A tryptophan on a β-strand marked the site studied here, on a HutD family protein from Rhodobacterales. The binder was a nanobody of 112 residues. All structures were computed, and whether a change strengthened, weakened or maintained binding was likewise decided by calculation, without measurement.

Target sequence, possibly a single domain: MRFDAAEIRPAPWKNGGGTTRELAVGQDVSGQIWRLSLAEIAREGPFSSFAGQWRIHTIISGQGLRLMGTEETLEALPLAPLEFDGGIALDAQFIEGPCRAVNLIYDPRHLAATAEVRNGSLRAQRGDLVFVIRGALTLGGKNFVAGQGAAVEAPARAEVEGTVLHFEIRVPPKET

Starting nanobody: EVQLVESGGGLVQAGGSLRLSCVASGITISNKVLAWYRQPPGNERDWVATIFPSGTAYADSVKGRFTVSRDNAKNTLYLQMNSLEPEDTATYYCWDMESEIWGQGTLVTVSS

Residues were numbered sequentially along each chain, without an antibody numbering scheme, and all substitutions were in the binder. In the starting model, which served as the first lead, the binder's CDR2 met the target's tryptophan, W54, along with Y106 and E83. CDR3 lay over the target's A112 to T114, R170 and P172, while framework residues Y37, W47 and W102 covered the target loops around P108 and P172.

## Variant 1

S54→Y, M97→Y and E100→D together ranked far lower than the starting design, and no reliable complex was predicted. Binder S54 had hydrogen-bonded to the backbone of target E83, M97 had lain across A112 to T114, E168 and R170, and E100 had formed a salt bridge with R170. Both ends of the interface changed at once, so no single substitution could be blamed.

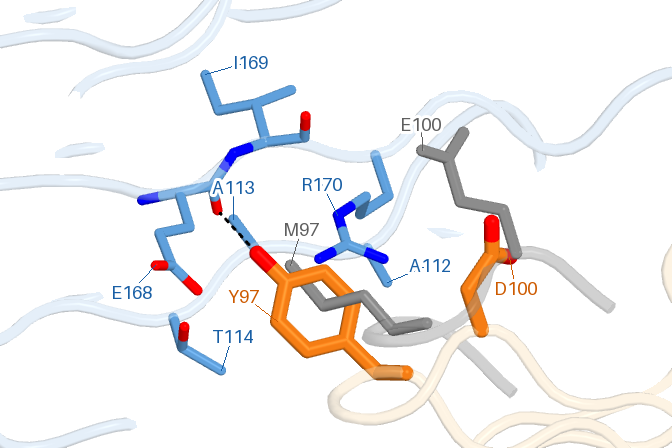
M97→Y and E100→D near target A112, T114, E168 and R170, with old side chains in gray, new ones in orange and target residues in blue. Dashes in these pictures mark polar contacts in a single prediction; the text follows the consensus of the predictions, so the two can differ.

## Variant 2

Pairing P53→R with M97→Y also gave a far lower rank, with the binder's placement left uncertain. Binder P53 had only grazed target E83. Arginine might in principle pair with that glutamate, but removing proline could also loosen CDR2. Its effect could not be separated from the change at 97.

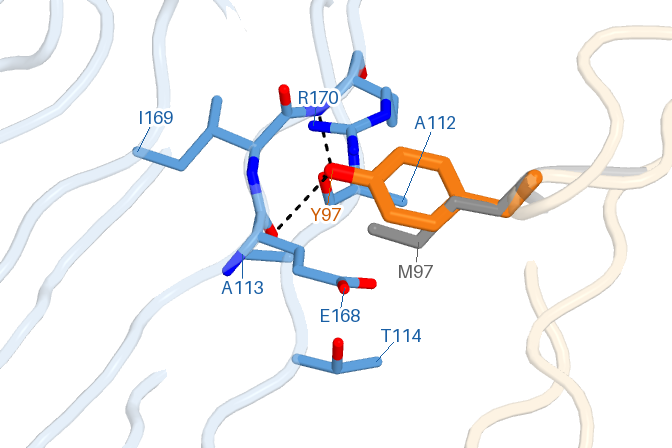
M97→Y beside target A112 to T114, E168 and R170.

## Variant 3

The variant carrying T50→Y and E100→W ranked far lower and could not be docked with confidence. Binder T50 had made marginal contact with target P108, where a ring may not have fitted. Tryptophan at 100 also removed the charge that had paired with target R170.

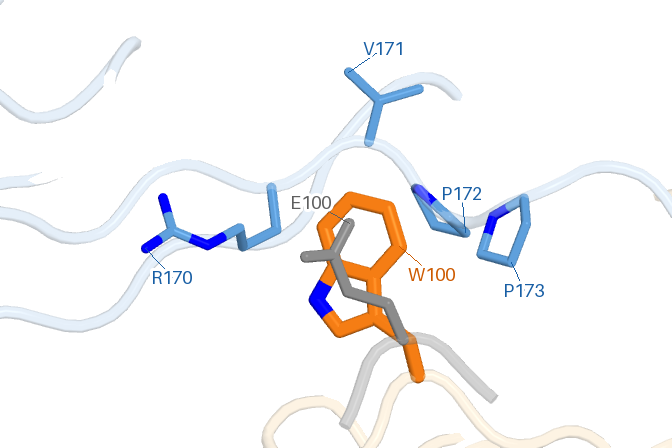
E100→W near target R170, V171, P172 and P173.

## Variant 4

On its own, F52→R ranked lower. The binder's phenylalanine had rested against target W54 and Y106. Arginine kept the W54 contact and formed a salt bridge with target E83, but no longer reached Y106. The new charge pair apparently did not compensate for losing a ring between aromatic neighbors.

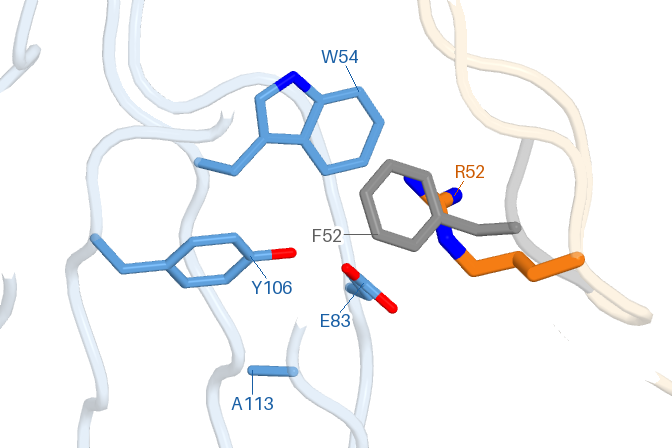
F52→R among target W54, E83 and Y106.

## Variant 5

M97→Y with E98→T ranked far higher and became the current lead. Binder Y97 retained methionine's contacts with target A112 and R170, but exchanged A113, T114 and E168 for L111 and P172. Elsewhere, binder S54 gained a hydrogen bond and packing with target E83, and A57 reached P108, while W95 lost contact with A112 and R170.

A broad ring plausibly suited the nonpolar surface formed by leucine, alanine, proline and the arginine's stem. Position 98 had no consistent contact before or after, although removing its charge could have mattered indirectly, so the gain belonged to the pair. The result also suggested that the accompanying substitutions had been the trouble in variants 1 and 2.

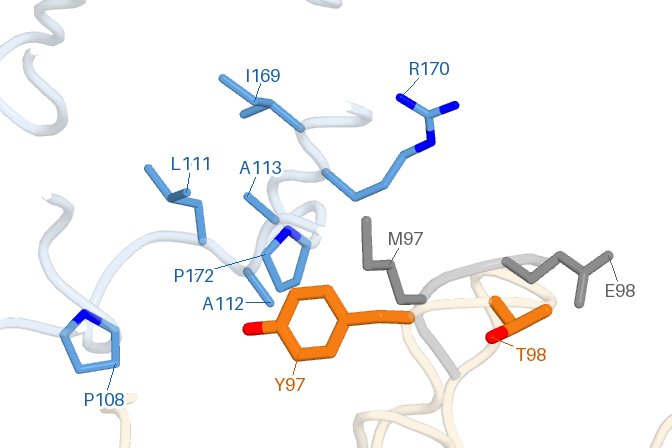
M97→Y and E98→T, with target L111, A112, R170 and P172.

## Variant 6

The single substitution P53→W ranked far lower than the current lead, leaving no dependable model of the complex. Proline's faint contact with target E83 did not explain so large a drop. It may have held CDR2 in shape, or occupied a space too small for larger residues, either of which would also fit variant 2.

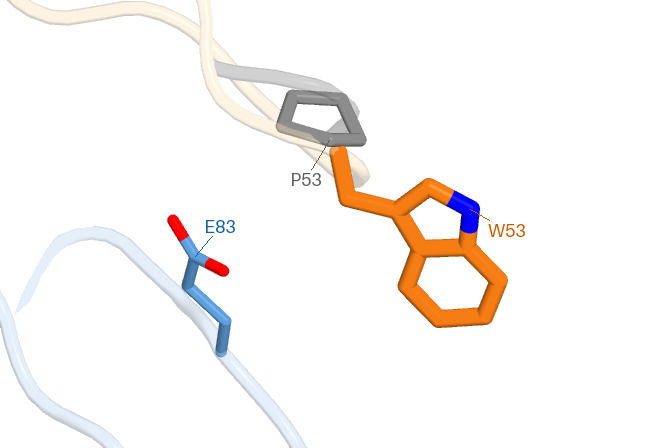
P53→W next to target E83.

## Variant 7

A far lower rank followed F52→N and T56→R, and the binding mode was unresolved. In the current lead, binder F52 touched target W54, E83, Y106 and P108, a surface that a small polar asparagine would probably cover poorly. T56 had only brushed target W54, and the contribution of arginine there remained unknown.

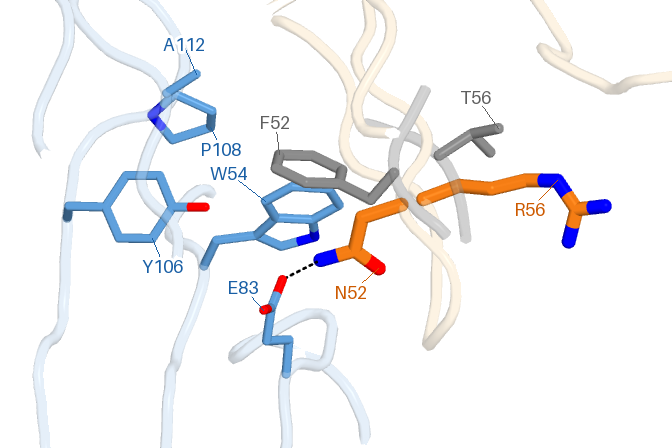
F52→N and T56→R, with target W54, E83, Y106 and P108.

## Variant 8

V33→I, in CDR1, ranked higher and was carried forward. The binder's valine had fallen just short of firm contact with target A112 and T114, whereas isoleucine settled against A112. The extra carbon probably closed a small gap while preserving the branched, nonpolar character of the side chain.

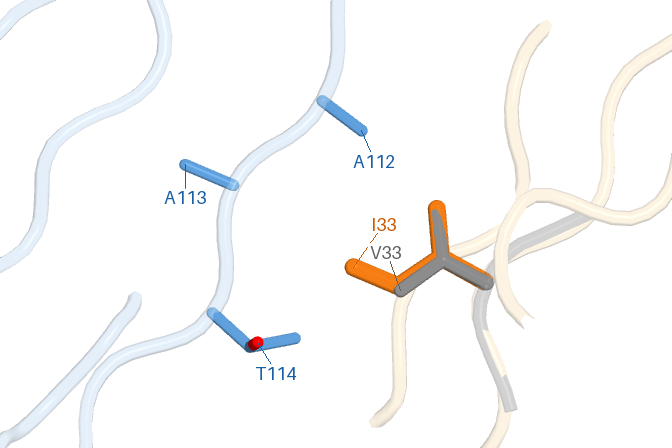
V33→I facing target A112, A113 and T114.

## Variant 9

Combining F52→M, S54→K and A57→V in CDR2 ranked far lower, and no trustworthy arrangement emerged. Methionine replaced the ring against target W54 and Y106, lysine replaced the serine hydrogen-bonded to E83, and valine added branching beside W54 and P108. Lysine offered a charge complementary to E83, but may have been too long to reproduce serine's close approach.

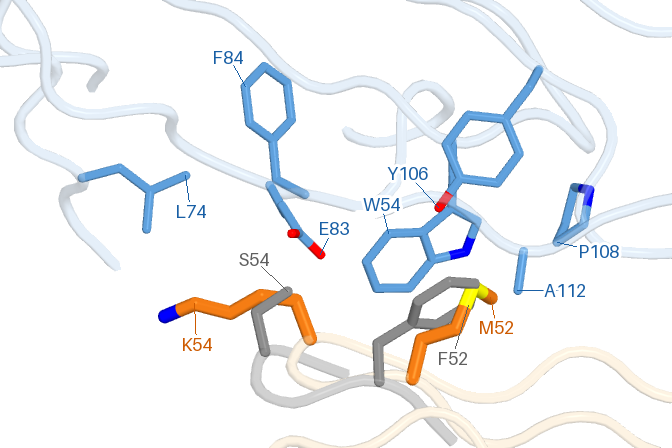
F52→M and S54→K near target W54, E83, F84 and Y106.

## Variant 10

With F52→A, S54→A and Y97→L, the design ranked far lower and had no well-defined position on the target. The binder lost the ring facing target W54 and Y106, the hydroxyl near E83, and the ring spanning L111, A112, R170 and P172. Any or all of these losses could have been responsible.

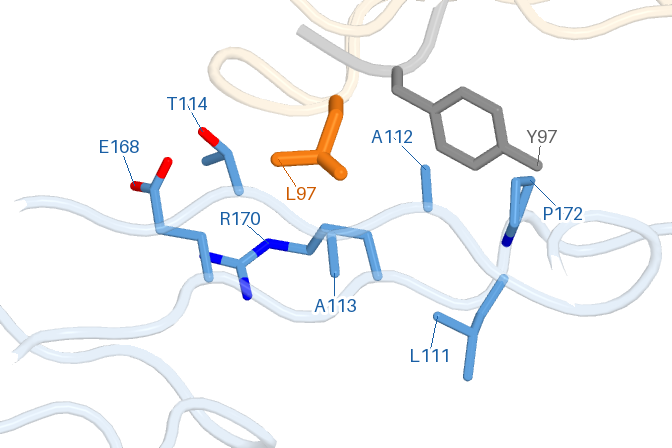
Y97→L over target L111, A112, R170 and P172.

## Variant 11

F52→E together with Y97→I ranked far lower, again without a credible complex. Glutamate put a negative charge where the binder had met target W54 and Y106, not far from the acidic E83. Isoleucine kept position 97 hydrophobic but probably lacked tyrosine's reach. The two effects were not separated.

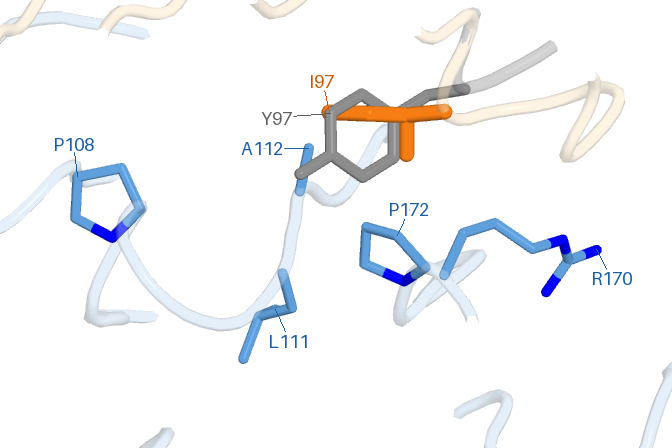
Y97→I, superimposed on the earlier design's pose, with target L111, A112, R170 and P172.

## Variant 12

Introducing I33→K, S54→R and G55→R sent the design far lower in rank and left its orientation in doubt. The added positive charges displaced the binder's nonpolar contact with target A112, its serine at E83, and a glycine that had skimmed target W54. Burial of charge, crowding and reduced backbone freedom in CDR2 were all possible causes.

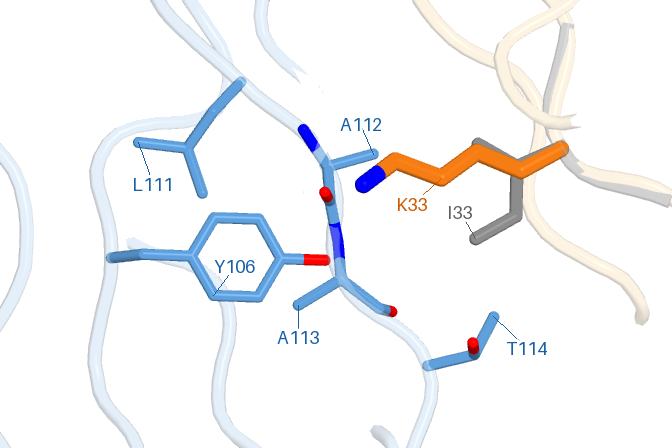
I33→K, overlaid on the earlier design's pose, near target Y106, A112 and T114.

## Variant 13

F52→D and S54→A ranked far lower, and the prediction did not settle on a convincing interface. The changes in CDR2 removed both the ring against target W54 and Y106 and the hydroxyl beside E83. Binder Y97 was intact this time, so it evidently could not offset these changes.

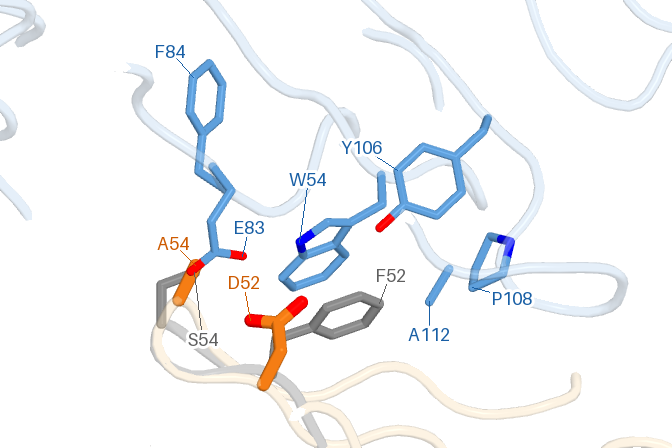
F52→D and S54→A, placed on the earlier design's pose, with target W54, E83 and Y106.

## Variant 14

A57→M ranked about level with the current lead and was not adopted. Methionine kept alanine's contacts with target W54 and P108 and extended to target G52, Q53 and D85. Binder W95 regained R170, and Y97 added contact with A113 and a hydrogen bond to the T114 backbone. However, binder S54 lost part of its hydrogen bonding to E83, and W95 lost P173. The gains and losses may have cancelled.

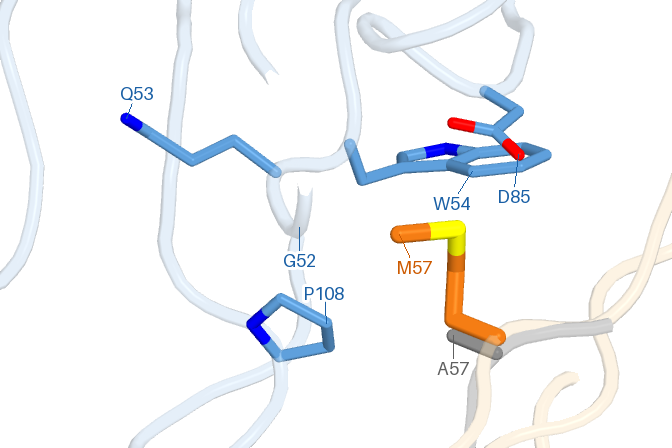
A57→M along target G52, Q53, W54, D85 and P108.

## Variant 15

K32→H, F52→Y and A57→M ranked higher as a set, and all were carried into the current lead. Binder Y52 preserved the aromatic contacts with target W54 and Y106 and added a hydrogen bond to Y106. M57 covered the same broad patch as in variant 14, and S54 again lost some hydrogen bonding to E83. Position 32, in CDR1, made no lasting contact as either residue.

Since A57→M alone had been neutral, the tyrosine hydroxyl was a plausible source of the gain. It was not tested in isolation, however, and H32 or the combination could have contributed.

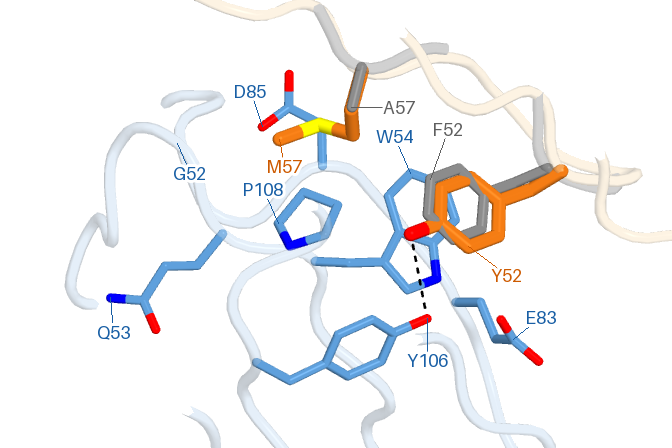
F52→Y and A57→M around target W54, D85, Y106 and P108.

## Variant 16

The CDR3 pair Y97→T and E100→Q ranked lower than the current lead. Threonine kept only target A112, giving up L111, R170 and P172. Glutamine still lay against R170 but could not form the salt bridge. Binder W95 moved from P173 toward R170 and V171, W102 reached P173, and I33 lost A112. This rearrangement seemingly failed to make up for the missing ring and charge, whose individual shares were unknown.

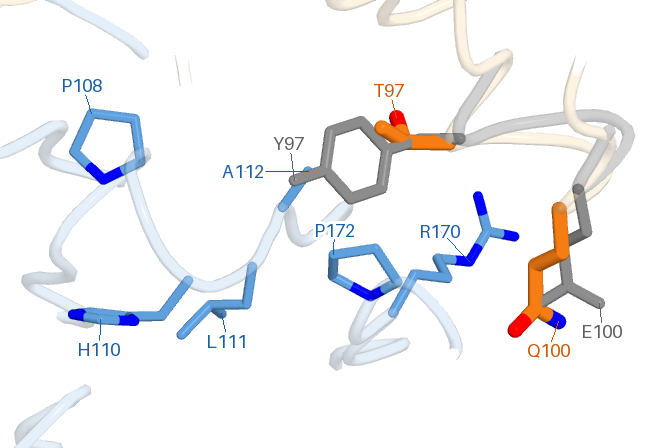
Y97→T and E100→Q, with target L111, A112, R170 and P172.

## Variant 17

T50→K with Y52→D ranked far lower, and no secure fit to the target was found. Aspartate removed the binder ring that had contacted target W54 and hydrogen-bonded to Y106. Lysine placed a long, charged side chain where threonine had lightly touched target P108. Either change could have disturbed this largely nonpolar patch.

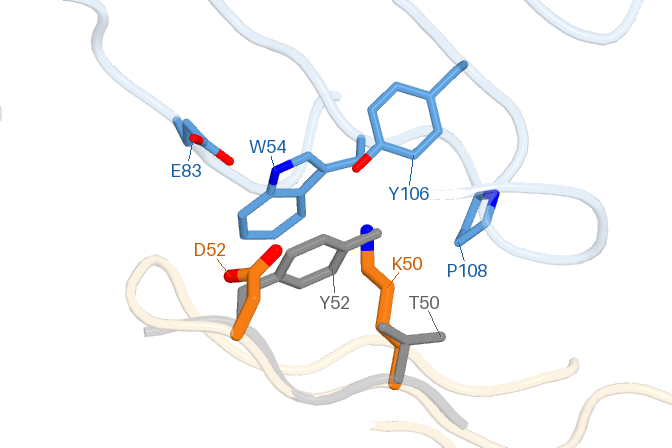
Y52→D and T50→K, mapped onto the earlier design's pose, near target W54, E83, Y106 and P108.

## The resulting design and the site's preferences

Variant 15 was the best design overall. It carried K32→H, V33→I, F52→Y, A57→M, M97→Y and E98→T, ranked far higher than the starting nanobody, and had a confidently predicted interface.

Final sequence: EVQLVESGGGLVQAGGSLRLSCVASGITISNHILAWYRQPPGNERDWVATIYPSGTMYADSVKGRFTVSRDNAKNTLYLQMNSLEPEDTATYYCWDYTSEIWGQGTLVTVSS

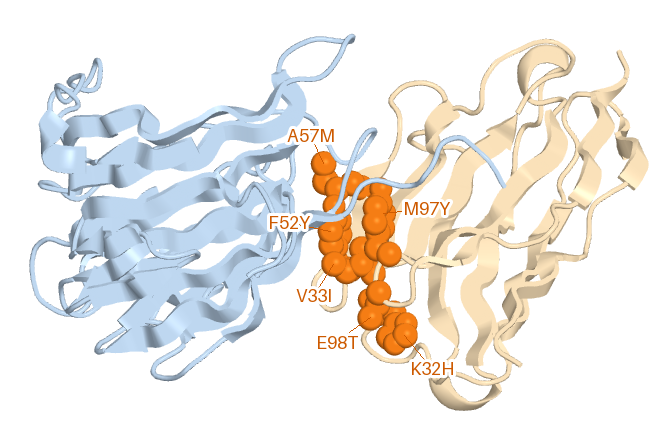
The final complex, with the target in pale blue, the binder in pale orange and the side chains that differ from the start as orange spheres.

The predictions favored an aromatic residue at each end of the interface: phenylalanine or tyrosine at binder position 52, against target W54 and Y106, and tyrosine at 97, across L111, A112, R170 and P172. They also favored isoleucine at 33 against target A112, and accepted either alanine or methionine at 57. Every lead kept a small hydrogen-bonding serine at 54 for the backbone of target E83 and a glutamate at 100 for R170, although neither was changed alone. Binder Y37, W47, W95 and W102 covered the target's proline-containing loops in the final model and were never varied.

The changes to avoid, on these predictions, were non-aromatic residues at 52 and large replacements for P53. Smaller aliphatic or polar residues at 97, and bulky or positively charged ones at 50 and 54 to 56, also appeared only in lower-ranked variants, though always alongside other substitutions. Overall, the models favored aromatic coverage and modest nonpolar extensions around a compact CDR2 over added charge.